# Designing a nanobody against Caenogastropoda profilin

The target is profilin from Caenogastropoda.

Target sequence: MNGQKSLHPHASPRERSGEAETGGSTSGRTSQWSDYIHVLLDRGHASRCAIYSKRGQQWAASGPDFAVGKKQFRAIMQGFQDAAELRCVGLQLADVSFTLTRLANRNCMMIGRCAATGSGCIIYKCRRCVVIATHEDAVQPGACFSGMEKLGDFLVDRGY

Starting nanobody, numbered sequentially along the chain: QVQLQESGGGLVQAGGSLTLSCAVSGLAEFLVARGWFRQAPGKEREFVAAIRWYGGSTYYTDSVKGRFTISRDNAKNTVFLQMNSLKPEDTAVYYCAAAYEASEDLRLYESDVDYWGQGTQVTVSS

Predicted starting complex, target first:
Amino acid sequence: MNGQKSLHPHASPRERSGEAETGGSTSGRTSQWSDYIHVLLDRGHASRCAIYSKRGQQWAASGPDFAVGKKQFRAIMQGFQDAAELRCVGLQLADVSFTLTRLANRNCMMIGRCAATGSGCIIYKCRRCVVIATHEDAVQPGACFSGMEKLGDFLVDRGY
Amino acid sequence: QVQLQESGGGLVQAGGSLTLSCAVSGLAEFLVARGWFRQAPGKEREFVAAIRWYGGSTYYTDSVKGRFTISRDNAKNTVFLQMNSLKPEDTAVYYCAAAYEASEDLRLYESDVDYWGQGTQVTVSS
Repeated sequence: MNGQKSLHPHASPRERSGEAETGGSTSGRTSQWSDYIHVLLDRGHASRCAIYSKRGQQWAASGPDFAVGKKQFRAIMQGFQDAAELRCVGLQLADVSFTLTRLANRNCMMIGRCAATGSGCIIYKCRRCVVIATHEDAVQPGACFSGMEKLGDFLVDRGY
Repeated sequence: QVQLQESGGGLVQAGGSLTLSCAVSGLAEFLVARGWFRQAPGKEREFVAAIRWYGGSTYYTDSVKGRFTISRDNAKNTVFLQMNSLKPEDTAVYYCAAAYEASEDLRLYESDVDYWGQGTQVTVSS
């Protein structure tokens, strides 16, 4: 990438709380972070996706029902440092509990699975943000993993 | 490794039409804003139109509204500019542009463009 072009966090709560954000986006309430998660959503490799700051502030999300609470977010961040507790108690993402199955990509990625539903989750820890996605049981886990790896790598390359 | 390839330029009489195409190759999925600039002889390059790759919203400079239409084919990674009712003032080299960031109103500035095509000449004769 020629020269570093910083992406500023601009996913304000105003954009998320204004549910009328729709096809009128030429007059502009769409955050730039929403464009990036749509790479995954439009291809069907993830059903829900969000980007958070490392302090747990949501920059973008696929919908208002995909929120990760403060307690859950702290557990995730601690799990990147030491996964032992998370492997015991699991990952709660919105309304689904996942078992942490492995860490990958030099411990920058978590992979989880819900045995009851067959759904999965992928979490990518960037330098300044964290990307969280879930996929349904019909989606190949490798498709979500590959898409998340590309998105996370892109954000890291851009300084996030 | 991202490459933008324009096609469709040429010579046309005033009142005529042309369609420009720009195919993007390489790792393009995060180029979420794509569009067109143009540069007339002796002038600075100016913004013409842009499209938000996911969602499809569009933005046009005032001088082309109602005459030019930007569109896309996501499967072919191609953006199009349909130019109708062409005027001699539209004579320029047209550049495809792509950027990793999109503003809320989709107005692209040159400094925000991450990749440029090589340009295609459009000449509108009177």

Every structure and binding outcome here comes from computation, not from experiment.

## Trial 1: Y100L/D114I

In the binder's CDR3, Tyr100 rests against target Phe154 and Arg158 and makes a backbone hydrogen bond to Tyr36, while Asp114 forms a salt bridge with target Lys5. What happens when both become aliphatic?

Prediction: Affinity falls sharply relative to the starting design, which remains the reference, our best design so far. The variant has no reliable modelled pose. Losing the ring, the charge or both could be responsible.

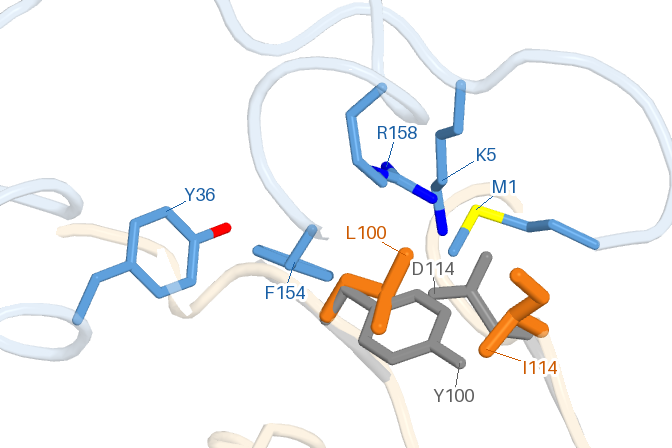
Y100L/D114I, laid onto the earlier pose near target Lys5, Tyr36, Phe154 and Arg158, with old side chains gray, new ones orange and target residues blue. The close-ups each come from a single predicted structure, whose polar contacts are dashed; the text goes by what most predictions agree on, which may be fewer bonds.

## Trial 2: Y54F/Y100D/D112N

Binder Tyr54, in CDR2, lies against target His38, Val39 and Asp42, and binder Asp112 has a backbone hydrogen bond to target Lys5. What if Tyr54 loses its hydroxyl, Asp112 turns neutral and Tyr100 turns acidic?

Prediction: The set is predicted to diminish binding greatly and is dropped. Again, no dependable pose emerges. A carboxylate seems a poor partner for target Phe154, but the three changes cannot be separated.

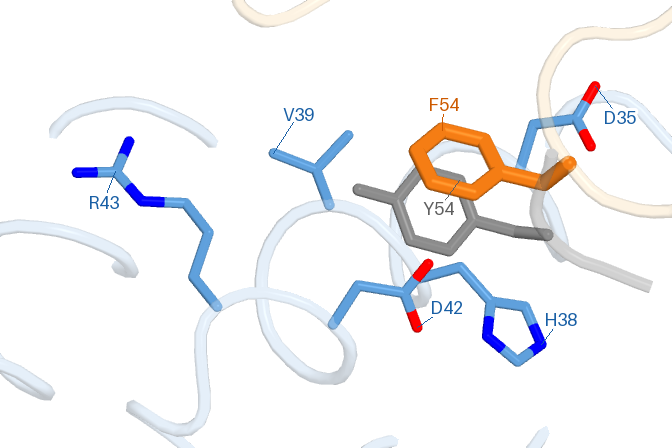
Y54F beside target His38, Val39 and Asp42.

## Trial 3: Y54A/S57R/Y100K

Binder Ser57, in CDR2, has no lasting contact. How does an arginine there fare when the contacting tyrosines become alanine and lysine?

Prediction: Affinity decreases, so the reference stands. In a shifted pose, Ala54 touches target Asp35 and His38 but misses Val39 and Asp42, and Arg57 finds no partner. Lys100 keeps the backbone bond and target Phe154 but leaves Arg158. New salt bridges, from binder Glu29 to target Lys150 and binder Glu101 to target Arg14, apparently cannot make up for the lost packing.

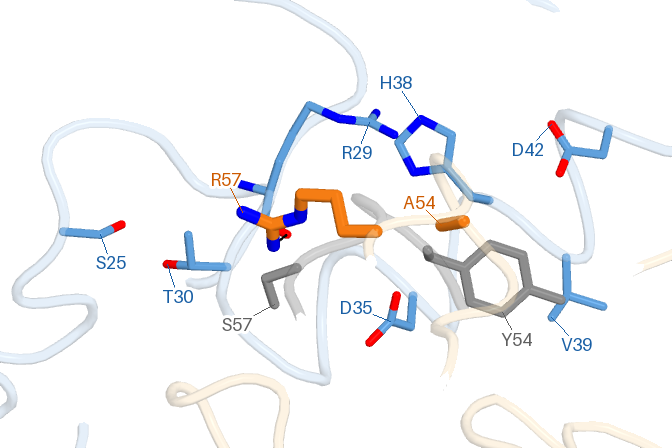
Y54A/S57R with target Asp35, His38, Val39 and Asp42.

## Trial 4: S103P/D105S/D112E

Of these CDR3 residues, only Asp112 holds the target, through its backbone bond to Lys5. What follows from adding a proline, removing one acid and lengthening another?

Prediction: Affinity rises, and this variant becomes the reference. The pose moves, yet none of the new residues contacts the target steadily, and the bond to Lys5 is gone. The contacts do not explain the gain, though proline might stiffen the loop usefully.

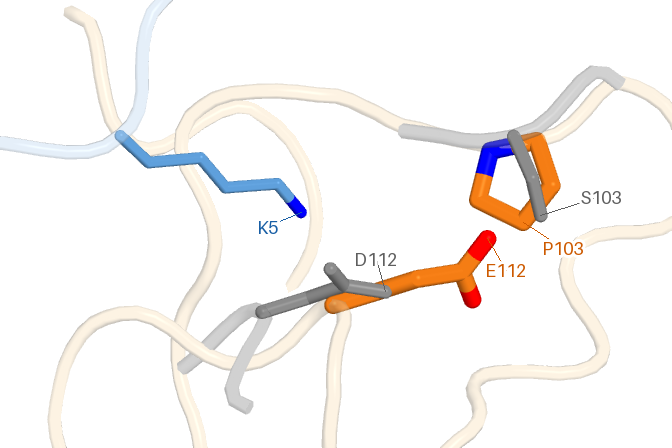
D112E and S103P, shown with target Lys5.

## Trial 5: A99V/E104G

In the current reference, neither Ala99 nor Glu104 of CDR3 makes steady contact with the target. What does enlarging one and shrinking the other do?

Prediction: The pair is predicted to boost binding and is carried forward. As the pose adjusts, Val99 still has no partner and Gly104 only grazes target Thr30. An effect on loop shape is plausible, but neither change can take the credit alone.

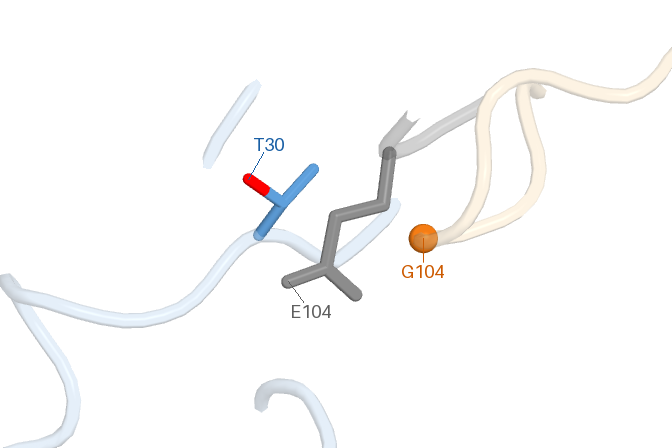
E104G near target Thr30.

## Trial 6: Y54V/V113A/D114N

Binder Tyr54 covers target His38, Val39 and Asp42. In CDR3, Val113 brushes target Lys5 and Asp114 pairs with its charge. How do two smaller side chains and a neutral amide compare?

Prediction: Affinity falls, and the changes are set aside. Val54 reaches the same neighbours, but Ala113 and Asn114 lose hold of target Lys5, and binder Arg52 stops packing on target Asp35. The missing salt bridge or valine's smaller surface may be the cause.

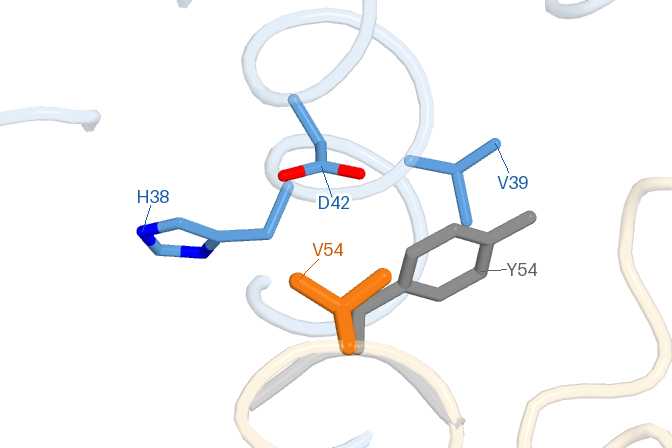
Y54V at target His38, Val39 and Asp42, with the old binder laid onto the new pose.

## Trial 7: S111T

Ser111 in CDR3 makes no persistent contact with the target. Does an extra methyl group matter?

Prediction: The change is predicted to be harmless but brings no gain, so the reference keeps serine. Although the pose shifts, Thr111 also lacks a partner, which probably explains the indifference.

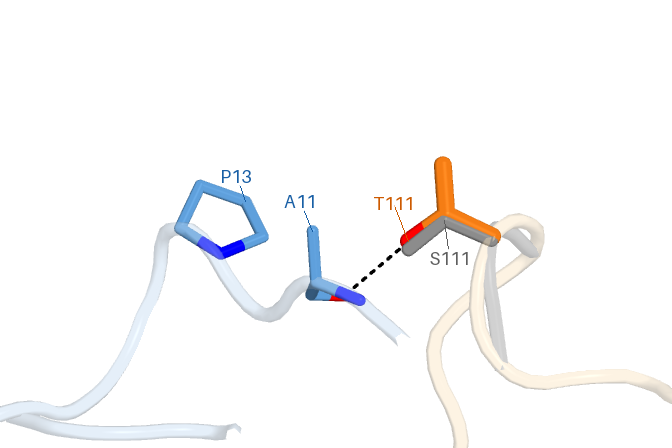
S111T with target Ala11 and Pro13, the old binder laid onto the new pose.

## Trial 8: F30V

Phe30 in CDR1 sits among target Val39, Lys150, Leu151 and Phe154, all in helices. Valine is also hydrophobic, so what does the swap do?

Prediction: Affinity decreases steeply, and Phe30 stays. Val30 touches only target Phe154, and in the altered pose binder Arg52 no longer packs on target Asp35. This single change suggests that being nonpolar is not enough: the side chain must be large enough to span the patch.

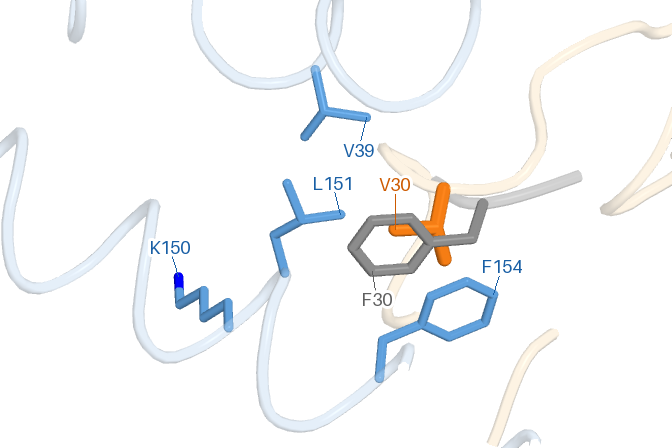
F30V among target Val39, Lys150, Leu151 and Phe154.

## Trial 9: Y54E/G104R/Y115S

Binder Tyr54 meets target His38, Val39 and Asp42, while in CDR3 Gly104 skims target Thr30 and Tyr115 skims target Gly3. What comes of an acid, a base and a serine in these places?

Prediction: The combination is predicted to be very harmful and is not kept. Glu54 loses target Val39 and brings its negative charge close to Asp42. Arg104 reaches target Thr22, and Ser115 has no steady contact. Repulsion at position 54 is a likely contributor, though it is not tested alone.

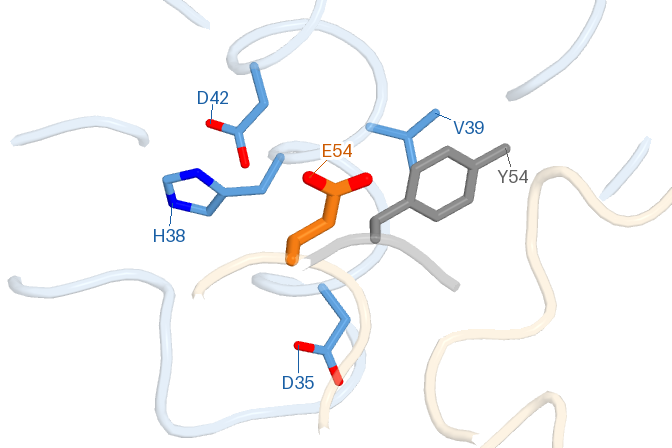
Y54E beside target His38, Val39 and Asp42.

## Trial 10: G55I

Gly55 in CDR2 makes only glancing contact with target Asp42. What happens when it gains a branched, nonpolar side chain?

Prediction: Affinity increases greatly, making this the new reference. Ile55 settles against target Ser34, Asp35 and His38. With the pose shifted, binder Glu29 packs on target Val39, and binder Glu101 both packs on and hydrogen-bonds to target Tyr160. Isoleucine probably covers helical surface that glycine leaves bare, since even polar residues offer carbon atoms to pack against.

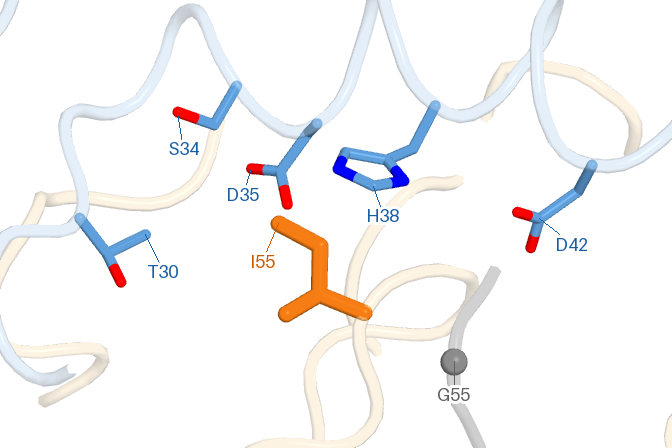
G55I with target Ser34, Asp35, His38 and Asp42.

## Trial 11: Y54K

The ring of binder Tyr54 lies on target His38, Val39 and the acidic Asp42. How does a positive charge do in its place?

Prediction: Affinity drops a long way, so tyrosine is retained. Lys54 keeps those neighbours and does form a salt bridge with target Asp42. However, the pose changes, and packing is lost between binder Arg52 and target Asp35 and between binder Glu101 and target Arg158. The broad ring seems to be worth more than a charge pair.

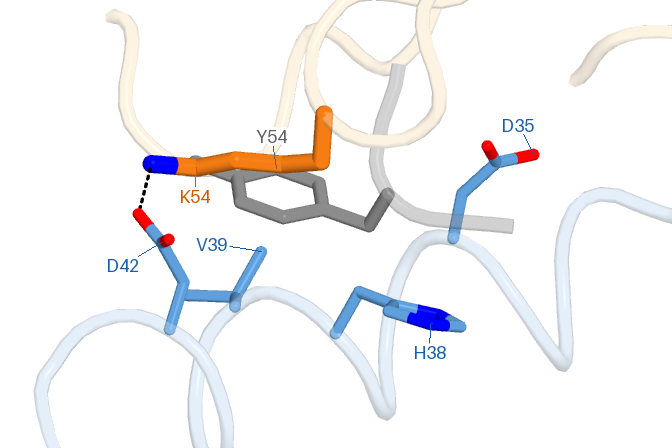
Y54K beside target His38, Val39 and Asp42.

## Trial 12: E29L/F30V/E101D

In CDR1, Glu29 touches target Val39 and forms a salt bridge with Arg43, next to Phe30 on its hydrophobic patch. In CDR3, Glu101 has a salt bridge to target Arg158 and a hydrogen bond to Tyr160. What do leucine, valine and a shorter acid make of these sites?

Prediction: Together they are predicted to diminish binding severely, and the reference is unchanged. No trustworthy pose is found. F30V is costly alone, so little can be inferred about the other two.

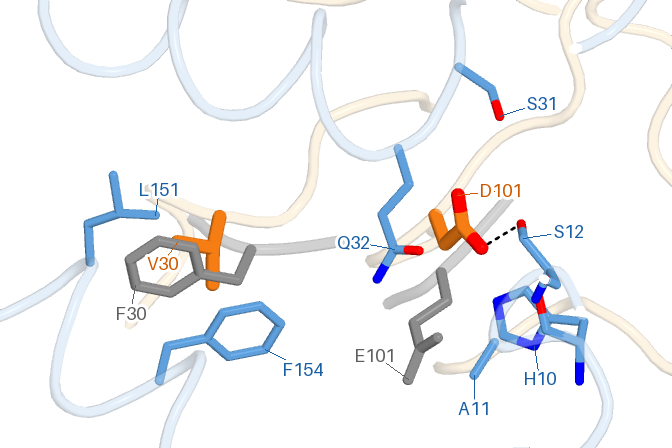
E101D and F30V, with target Gln32, Leu151 and Phe154 among the residues drawn.

## Trial 13: Y54F/E101L/E112L

Binder Tyr54 lies on target His38, Val39 and Asp42, binder Glu101 engages target Arg158 and Tyr160, and binder Glu112 has no regular partner. What if all three become more hydrophobic?

Prediction: Affinity falls heavily, and none of the changes is adopted. Phe54 preserves the tyrosine's packing. Leu101 moves to target His10 and Tyr36, and Leu112 also meets His10. Giving up the salt bridge and hydrogen bond at position 101 may account for the loss, though the missing hydroxyl at 54 could also matter.

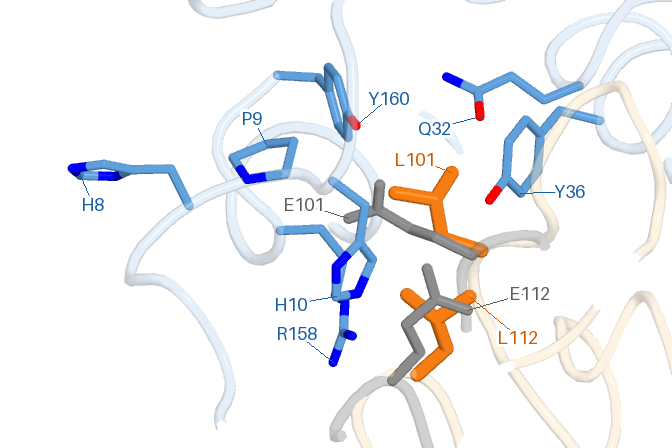
E101L and E112L with target His10, Tyr36, Arg158 and Tyr160.

## Trial 14: E29Y/F30V/Y115L

Binder Glu29 pairs with target Arg43, binder Phe30 spans the patch around target Leu151, and binder Tyr115 now has no stable contact. What is the effect of moving CDR1's aromatic ring one position along while placing leucine at 115?

Prediction: A large decrease in affinity leaves the reference in place. Tyr29 packs on target Val39, Arg43 and Lys150 but cannot form the salt bridge. Val30 again reaches only target Phe154, and Leu115 stays unengaged. A neighbouring ring apparently cannot stand in for Phe30.

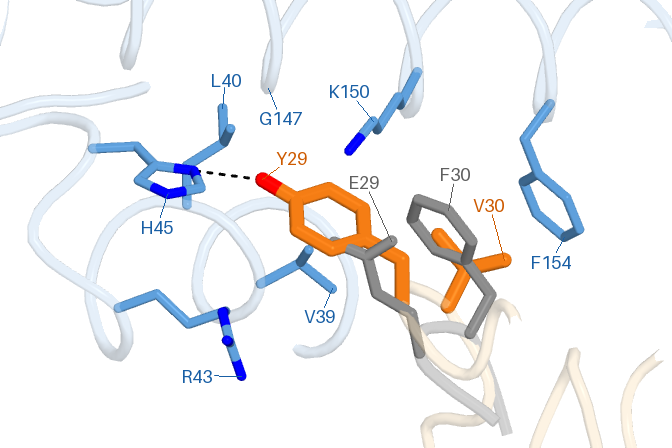
E29Y/F30V with target Val39, Arg43, Lys150 and Phe154.

## Trial 15: V32R/E101D

Val32 in CDR1 nestles against target Asp35 and Tyr36, and binder Glu101 reaches target Arg158 and Tyr160. How do a long base and a shorter acid perform?

Prediction: The pair is predicted to be strongly harmful and is discarded. With no credible pose, the cause is uncertain. Arginine may crowd the space valine fills, or aspartate may fall short of its partners.

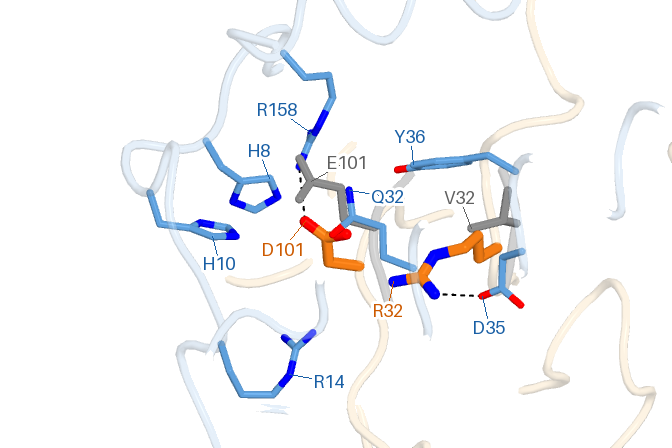
E101D and V32R with target Asp35, Tyr36 and Arg158.

## Trial 16: I55G/E101V

Binder Ile55 rests on target Ser34, Asp35 and His38, and binder Glu101 bonds to target Arg158 and Tyr160. What results from restoring glycine and replacing the acid with valine?

Prediction: Affinity decreases, and the reference holds. Gly55 just brushes target Asp42, Val101 turns to target Gln32, and binder Ser111 gains a backbone hydrogen bond to target Lys5. Undoing G55I could explain the whole loss, so this says little about how much Glu101 contributes.

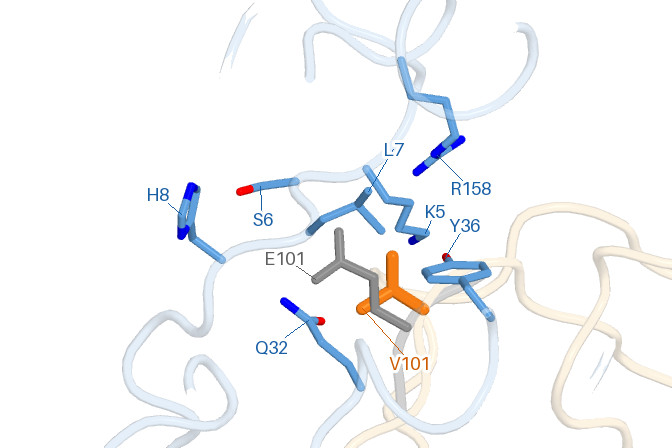
E101V with target Gln32, Tyr36 and Arg158.

## Trial 17: V32Y/I55Y

Binder Val32 touches target Asp35 and Tyr36, and binder Ile55 touches target Ser34, Asp35 and His38. What happens with tyrosine at both positions?

Prediction: Affinity falls markedly, and both changes are rejected. Tyr32 trades target Tyr36 for Gln32, while Tyr55 keeps Ser34 and Asp35 and hydrogen-bonds to His38. Packing between binder Glu29 and target Val39, and between binder Glu101 and target Arg158, disappears. One or both rings may be too bulky, displacing the binder.

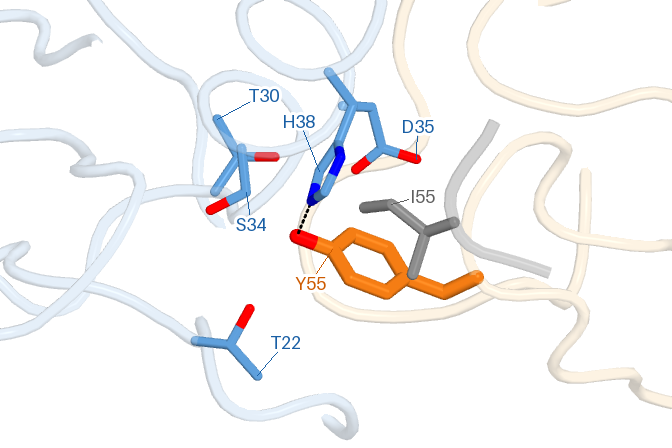
I55Y with target Ser34, Asp35 and His38.

## The final design

The best design is that of trial 10, carrying G55I/A99V/S103P/E104G/D105S/D112E. Its modelled interface is confident, and its predicted affinity is far above that of the start.

Final sequence: QVQLQESGGGLVQAGGSLTLSCAVSGLAEFLVARGWFRQAPGKEREFVAAIRWYIGSTYYTDSVKGRFTISRDNAKNTVFLQMNSLKPEDTAVYYCAAVYEAPGSLRLYESEVDYWGQGTQVTVSS

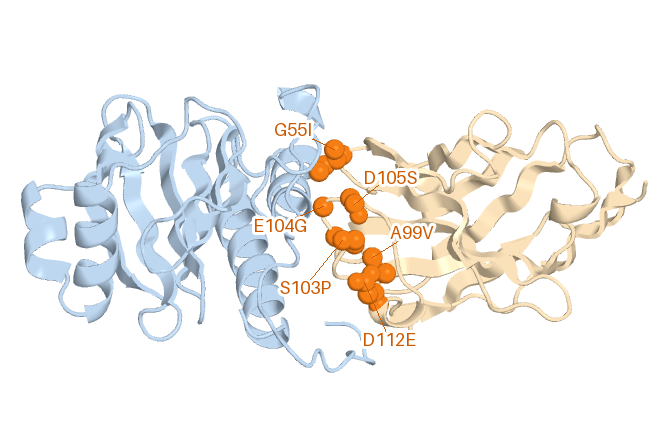
The final complex, with the target pale blue, the binder pale orange and the side chains that differ from the start as orange spheres.

## What this target wants from a binder

The predictions favor close packing on the target's helices, with the clearest evidence at three binder positions. Position 30 suits a large aromatic side chain spanning target Val39, Lys150, Leu151 and Phe154. Position 54 suits tyrosine, lying over target His38, Val39 and Asp42. Position 55 suits isoleucine, against target Ser34, Asp35 and His38.

Other binder residues are only ever changed in combination, so the case for them is softer. The favored designs keep a compact Val32 against target Asp35 and Tyr36, and Tyr100 against target Phe154 and Arg158. They also keep complementary charges: binder Glu29 with target Arg43, binder Glu101 with target Arg158, and the untested binder Arg52 with target Asp35. Changes to CDR3 residues with little direct contact can raise predicted affinity too, perhaps through loop shape.

The predictions argue against shrinking Phe30, leaving glycine at 55, or trading Tyr54 for a charged residue, even one that makes a salt bridge. More tentatively, they disfavor bulky residues at 32 and the loss of the ring at 100.